The target is a DUF669 domain-containing protein from Enterobacterales.

Target sequence: MNNITFTYNQEAALAAGQSAFINESGAYVVTILEAKYVTSSGGAESIEFSVETDDRKKANYLNVYCMKKDGTTNQYGINTLNAIMGCAGVQQLTTKMINAHTHIAPELTNKRVGLVLQKTLKTKTNGLDTYSLDIILPFIAQTRQTLDE

Starting binder sequence: MTDLEFSRKGFRILRKYLPQFKKMNAAQTRAFVGKMNLTEDEKAMLRMFVAEQKESPDLLKQVPQ

Predicted complex (target, then binder):
């Protein structure tokens, strides 16, 4: 019978106390777990990302808004989406309908990209604090450079 | 070093030199960062943070000091 040995690893011990979610602003190399096209009840349209870092921290509900509520294009969002596509090496998105309001974009699934995420603190109506993360700037995972470098 | 740890380092440097970065264009920023004792990945990250802070000054708002 072979003995099983566990050797103390300080990095692993510190990880035990940490959130499974990204909770600070920063530049992260992530794998896209899912990208889906979503229409809000107010009529805004976005691509919503779920992502994971190599050390298994996740971020969900990362929305890149493509269409404003008034039906006009959100050019900042379109530019951000194209930067993500360029960093992922994707030339076209062909969404696949899941239900009446939600389509997935499988071309982005499992792609590695860099994302600068910005945290914003929020207070819920019950007085408890929470936060959101926003995609500010995509970058190439391998070089940590934006497309214009 | 984790992305979190690299990001925190980049934010500290950004804060330290923020008055100087505000006066620089992109080429001046690249030269200034290029002379720092940082890895190429750290330099690339810092350049991104400088550019974003200039476009959206809220980048540092929720970053611990």
């Amino acid at each position: 019978m072979n003995n099983i040995t566990f050797t103390y690893n300080q990095e692993a011990a510190l990880a035990a106390g940490q959130s499974a979610f990204i909770n600070e602003s920063g530049a992260y190399v992530v794998t896209i777990l899912e990208a889906k096209y979503v229409t809000s009840s107010g009529g805004a349209e976005s691509i919503e990302f779920s992502v994971e870092t190599d050390d298994r921290k996740k971020a969900n509900y990362l929305n890149v808004y493509c269409m404003k509520k008034d039906g006009t294009t959100n050019q900042y969002g379109i530019n951000t989406l194209n930067a993500i596509m360029g960093c992922a090496g994707v030339q076209q998105l062909t969404t696949k309908m899941i239900n009446a309001h939600t389509h997935i974009a499988p071309e982005l699934t499992n792609k590695r990209v860099g994302l600068v995420l910005q945290k914003t603190l929020k207070t819920k109506t019950n007085g408890l604090d929470t936060y959101s993360l926003d995609i500010i700037l995509p970058f190439i995972a391998q070089t940590r450079q934006t497309l214009d470098e | 070093m984790t992305d979190l740890e690299f990001s925190r380092k980049g934010f500290r440097i950004l804060r330290k030199y923020l008055p100087q970065f505000k006066k620089m264009n992109a080429a001046q920023t690249r030269a200034f960062v290029g002379k720092m004792n940082l890895t190429e990945d750290e330099k690339a990250m810092l350049r991104m943070f400088v550019a974003e802070q200039k476009e959206s000054p809220d980048l540092l708002k929720q970053v611990p000091q």

All structures and binding effects described here are predicted by computation, and none is an experimental measurement.

The Met48Leu mutant underperforms the starting design in predicted binding. Met48, in the binder's third helix, rests against target Leu137, Phe139 and Thr146. Leucine keeps Phe139 and reaches target Arg144 but gives up Leu137 and Thr146, while binder Phe49 loses target Val116. The shorter, branched side chain seems to cover this largely nonpolar patch less well, and the starting design remains the running best.

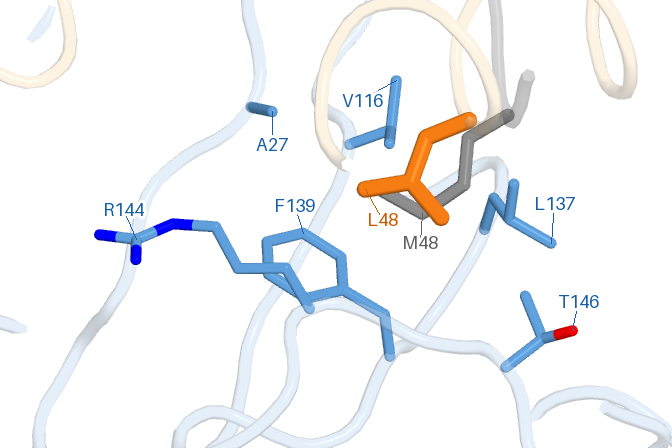
Met48Leu, with the old side chain in gray, the new one in orange, and target residues including Leu137, Phe139, Arg144 and Thr146 in blue. Here and below, any dashes link polar atoms that lie close in one sampled model; the text goes by what most predictions agree on, which may be fewer bonds.

In the Arg47Ala mutant, the binder's predicted hold on the target is far weaker. Arg47, also in the third helix, forms a salt bridge with target Glu149, and with alanine there the binder cannot be placed reliably. A methyl group has neither the reach nor the charge to replace arginine, which probably accounts for the loss.

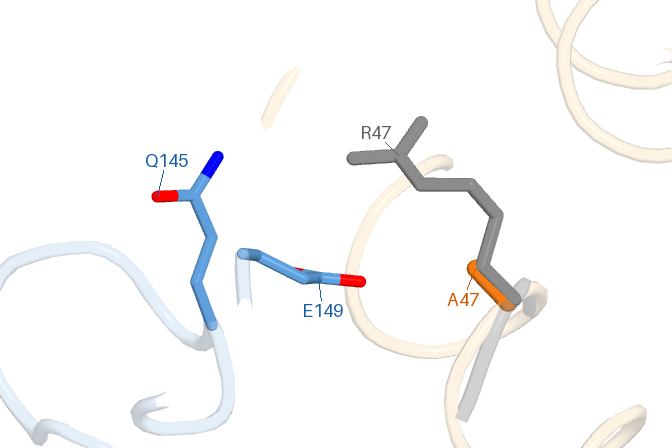
Arg47Ala, overlaid on the earlier pose, with target Gln145 and Glu149.

In the Ser56Thr mutant, the modelled interaction with the target is weakened. Ser56 lies in the loop after the binder's third helix and has no steady target partner in this design, yet threonine leaves the binding mode uncertain. Its branching may restrict the loop, but the contacts offer no explanation.

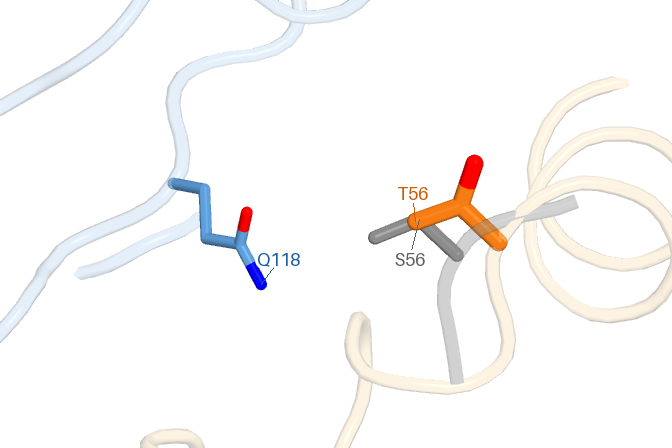
Ser56Thr beside target Gln118.

For Asp3Leu, the prediction is far worse. Asp3, in the binder's first helix, lies against target Tyr28, hydrogen-bonds to the backbone of Val29 and forms a salt bridge with Arg144. Leucine can supply neither polar interaction, a likely reason why the mutant finds no well-defined position on the target.

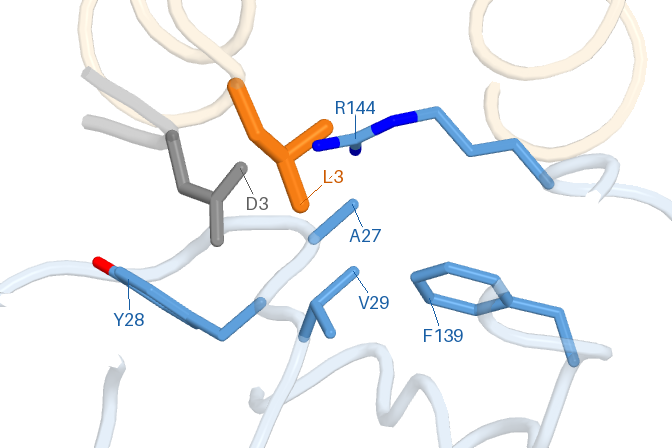
Asp3Leu, overlaid on the earlier pose, near target Tyr28, Val29 and Arg144.

The Glu52Lys mutant's computed binding falls far below that of the running best. Glu52, in the binder's third helix, leans on target Ile136, whereas the lysine mutant yields no dependable complex. No salt bridge is at stake, so the cause is unclear, although a long, positive side chain may sit poorly beside this nonpolar strand.

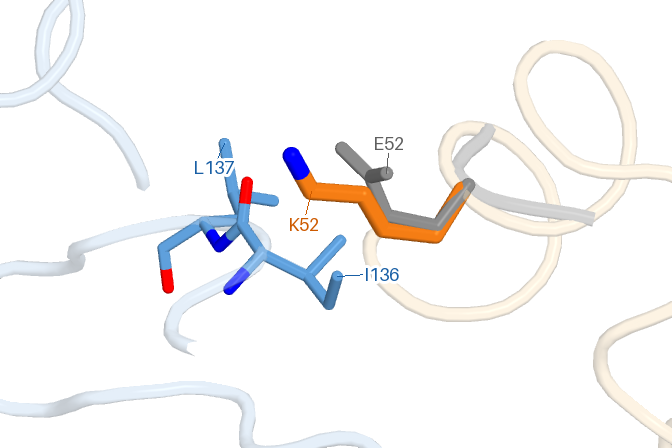
Glu52Lys, overlaid on the earlier pose, with target Ile136 and Leu137.

In the Met48Leu/Gln62Phe mutant, the binder's predicted hold is stronger. In the binder's C-terminal loop, Gln62 touches target Lys119 and Leu121, and phenylalanine extends this contact to Thr120. Leu48 retains only target Phe139, binder Phe49 loses target Val116, and the backbone of binder Asp58 loses its hydrogen bond to target Gln118. Since Met48Leu alone is unfavorable, the gain probably comes from the aromatic ring lying along the target strand, though Gln62Phe is not tested alone. Both mutations pass into the new running best.

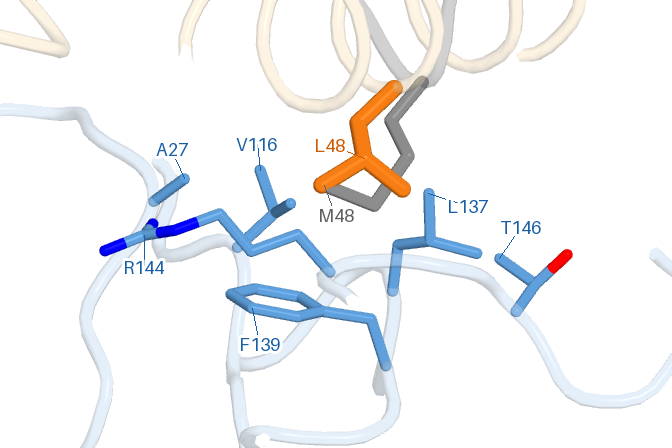
The Met48Leu mutation of the double mutant, near target Val116, Leu137, Phe139 and Thr146.

With Glu55Lys, the modelled interaction is greatly weakened. Glu55, at the end of the binder's third helix, makes no lasting target contact, so direct contacts do not explain why the mutant has no reliable placement. Reversing the charge might disturb the binder itself or its longer-range electrostatics.

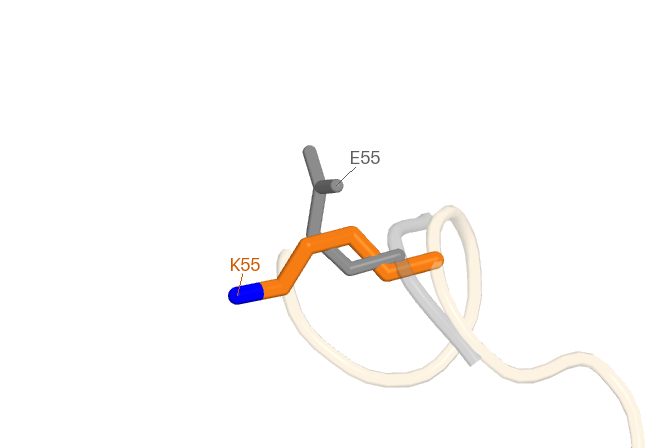
Glu55Lys, with no target residue close enough to be drawn.

For Glu52Gln together with Leu59Arg, the computed result is far worse. Binder Glu52 lies against target Ile136, and Leu59, in the binder's terminal loop, only grazes target Ser25, Val116, Gln118 and Ile136. The double mutant has no clear binding mode. A charged arginine near this partly nonpolar surface is a plausible cause, but the effects of the two mutations cannot be separated.

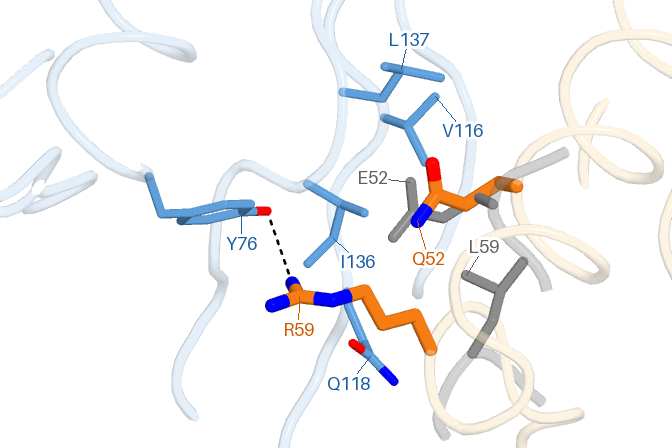
Glu52Gln and Leu59Arg with target Tyr76, Val116, Gln118, Ile136 and Leu137.

The Leu48Tyr/Phe49Gln mutant underperforms the running best by a wide margin in predicted binding. These neighbors in the third helix provide nonpolar packing, Leu48 against target Phe139 and Phe49 against target Gly26 and Ala27. After mutation, the complex is no longer modelled with confidence. Tyrosine may be too bulky, glutamine too polar, or both.

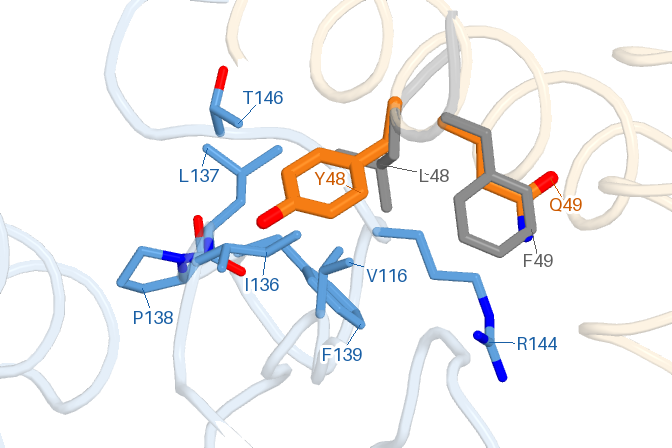
Leu48Tyr and Phe49Gln, overlaid on the earlier pose, near target Val116, Leu137, Phe139 and Arg144.

In the Phe6Leu mutant, the binder's hold is predicted to be far stronger. Phe6, in the first helix, has no steady target partner, and leucine merely brushes target Arg144. Elsewhere, binder Asp58 regains its backbone hydrogen bond to target Gln118, while binder Asp41 stops packing against Arg144. These modest changes hardly explain so large an effect; the smaller side chain may let the binder's helices settle more favorably. Leu6 is carried forward in the running best.

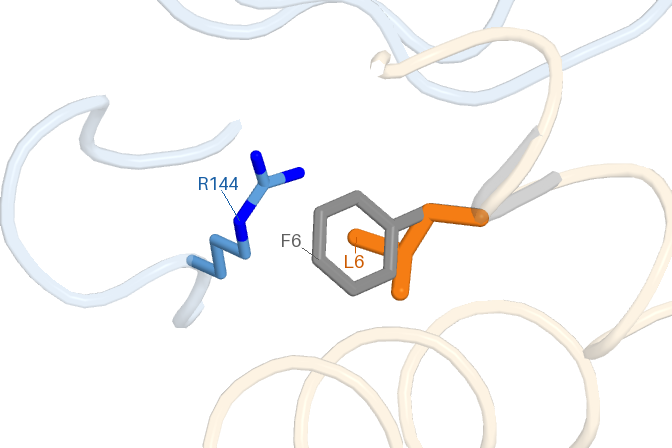
Phe6Leu beside target Arg144.

In the Arg8Tyr/Ala44Gln mutant, the computed interaction is severely weakened. Arg8, in the binder's first helix, forms a salt bridge with target Glu24, and Ala44, in the third, sits against target Arg144. The mutant cannot be positioned with any certainty. It trades a charge for a large ring at one site and adds bulk at the other, and either change could contribute.

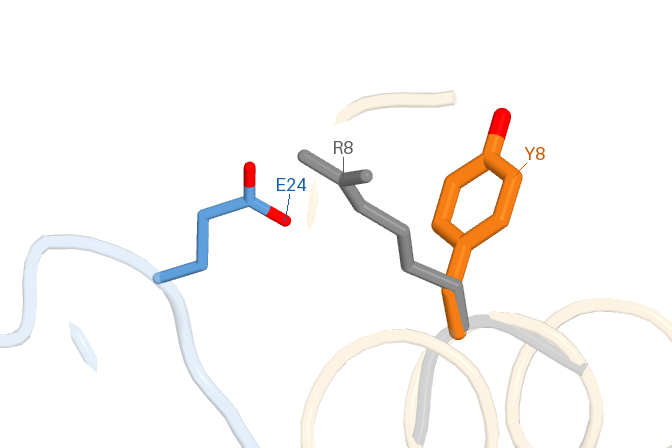
The Arg8Tyr mutation, overlaid on the earlier pose, with target Glu24.

For Phe49Arg, the prediction is far worse. The ring of binder Phe49 covers target Gly26 and Ala27, small residues that allow a flat side chain to approach closely, and arginine leaves no convincing bound arrangement. Burying a charge here is probably costly, a reading consistent with the double mutant that carries polar Gln49.

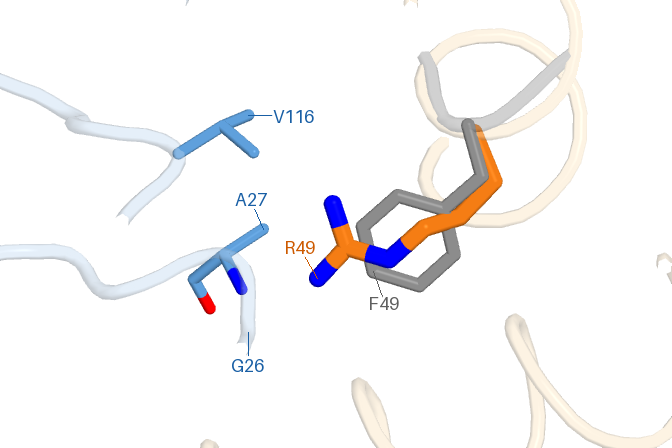
Phe49Arg, overlaid on the earlier pose, with target Gly26, Ala27 and Val116.

The Phe62Tyr mutant's predicted binding roughly parallels that of the running best. Either ring in the binder's loop lies along target Lys119, Thr120 and Leu121, so the added hydroxyl appears neither to help nor to hinder. Phe62 is retained.

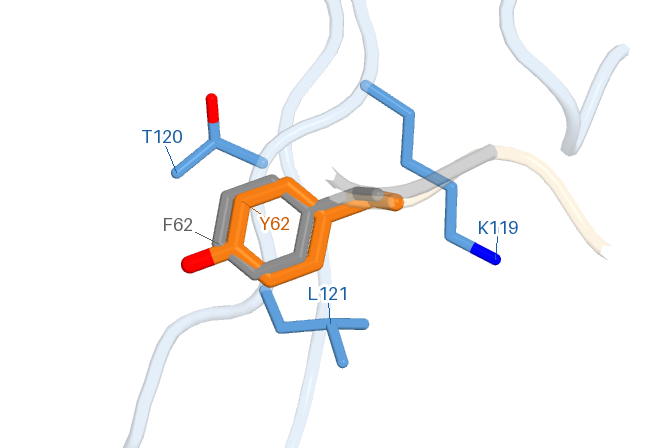
Phe62Tyr with target Lys119, Thr120 and Leu121.

In the Glu52Ala mutant, the binder's modelled hold is stronger. In the running best, Glu52 contacts target Ile136 and Leu137, whereas alanine meets target Val116. Binder Phe49 also regains Val116, and salt bridges appear from binder Asp41 to target Arg144 and, as in the starting design, from binder Arg47 to target Glu149. Binder Ala44 loses its packing against Arg144. A small, uncharged residue plausibly lets the third helix seat better on these nonpolar strands, which also fits the poor results with lysine and, in a double mutant, glutamine. Ala52 joins the running best.

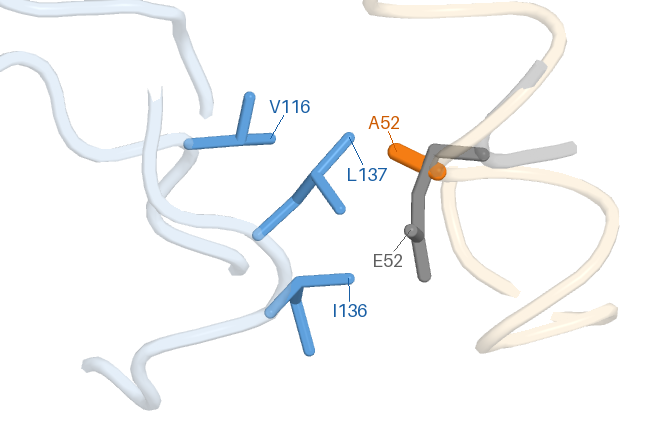
Glu52Ala with target Val116, Ile136 and Leu137.

With Phe62Asn, the predicted interaction is essentially preserved. Binder Phe62 now spans target Lys119, Thr120, Leu121 and Tyr131. Asparagine packs only against Leu121 but hydrogen-bonds to the backbone of Lys119, which may compensate for the lost ring. The running best keeps phenylalanine.

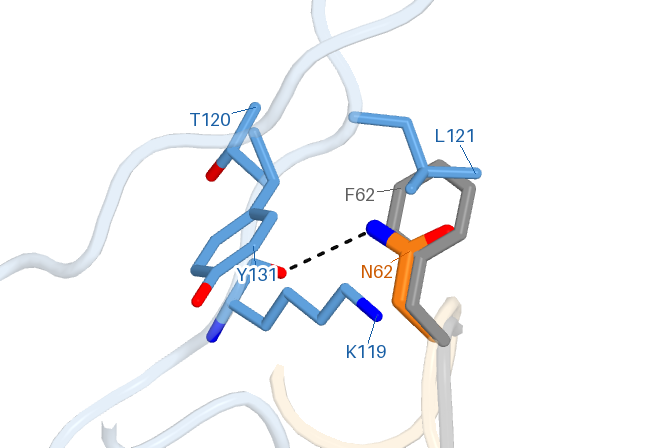
Phe62Asn with target Lys119, Thr120, Leu121 and Tyr131.

For Arg8His combined with Ala44Gln, the prediction shows little difference. Histidine replaces the salt bridge to target Glu24 with a hydrogen bond, and glutamine rests on target Arg144 where alanine only skims Thr143 and Arg144. Binder Ser7 loses its packing against target Gly26, and binder Arg47 its bridge to target Glu149. Because Gln44 is tolerated here, tyrosine becomes the likelier problem in Arg8Tyr/Ala44Gln, although the two backgrounds differ at binder position 52. Neither mutation is kept.

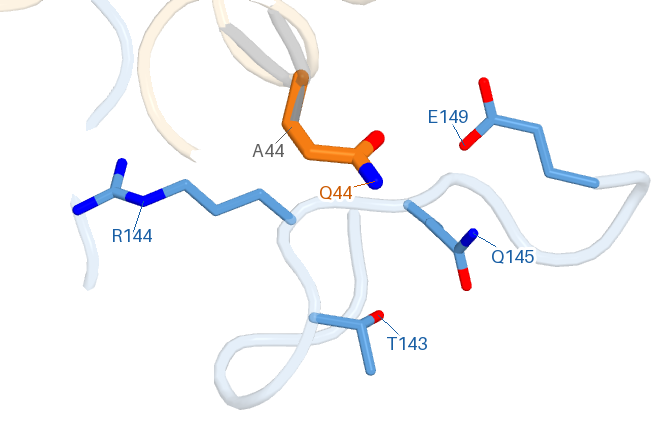
The Ala44Gln mutation with target Thr143, Arg144, Gln145 and Glu149.

The Arg8Ala mutant is about level with the running best in computed binding. Alanine gives up the salt bridge to target Glu24 and makes no steady contact in its place. That bridge therefore seems dispensable in this background, and any penalty from tyrosine would more likely reflect its bulk than the missing charge. Arg8 stays.

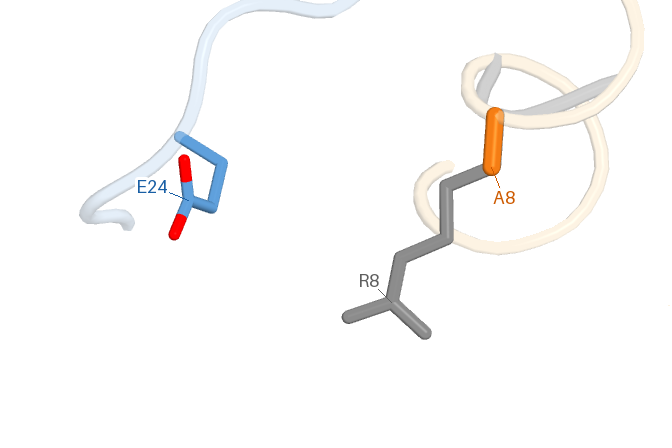
Arg8Ala beside target Glu24.

The best design overall carries Phe6Leu, Met48Leu, Glu52Ala and Gln62Phe, and its predicted binding is far better than that of the starting design.

Final binder sequence: MTDLELSRKGFRILRKYLPQFKKMNAAQTRAFVGKMNLTEDEKAMLRLFVAAQKESPDLLKFVPQ

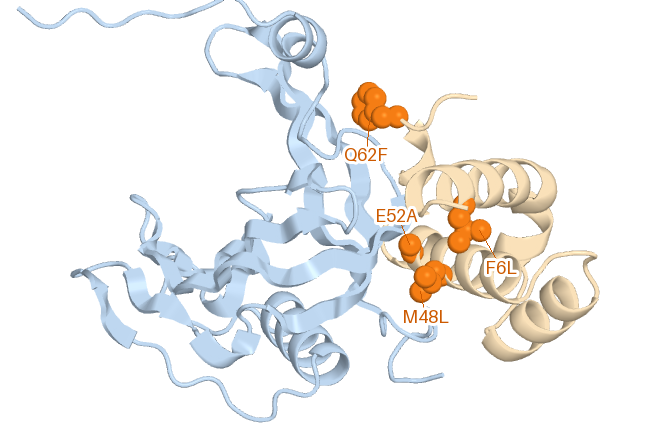
The whole final complex, with the target in pale blue, the binder in pale orange and the side chains that differ from the start as orange spheres.

The predictions favor a binder whose third helix presents a nonpolar face to the target's strands, with an aromatic ring at position 49 over target Gly26, Ala27 and Val116, and a small residue at 52 beside Val116. Binder position 48 suits a nonpolar side chain against target Phe139; leucine is the one carried forward, but methionine fares better in the only direct comparison. Around this core, the predictions favor binder Asp3, which engages target Arg144 and the Val29 backbone, and binder Arg47 near target Glu149, although that salt bridge comes and goes among well-ranked designs.

Leucine is strongly preferred to phenylalanine at binder position 6, despite scant contact with the target. At binder position 62, phenylalanine, tyrosine and a hydrogen-bonding asparagine serve about equally along target Lys119 to Leu121, while binder position 8 accepts alanine. The predictions argue against removing the charged side chains at binder positions 3 and 47, placing positive charges at 49, 52 or 55, and putting threonine at 56. Tyrosine at 8 or 48, glutamine at 49 or 52 and arginine at 59 also warrant caution in the binder, though the evidence against them comes only from double mutants.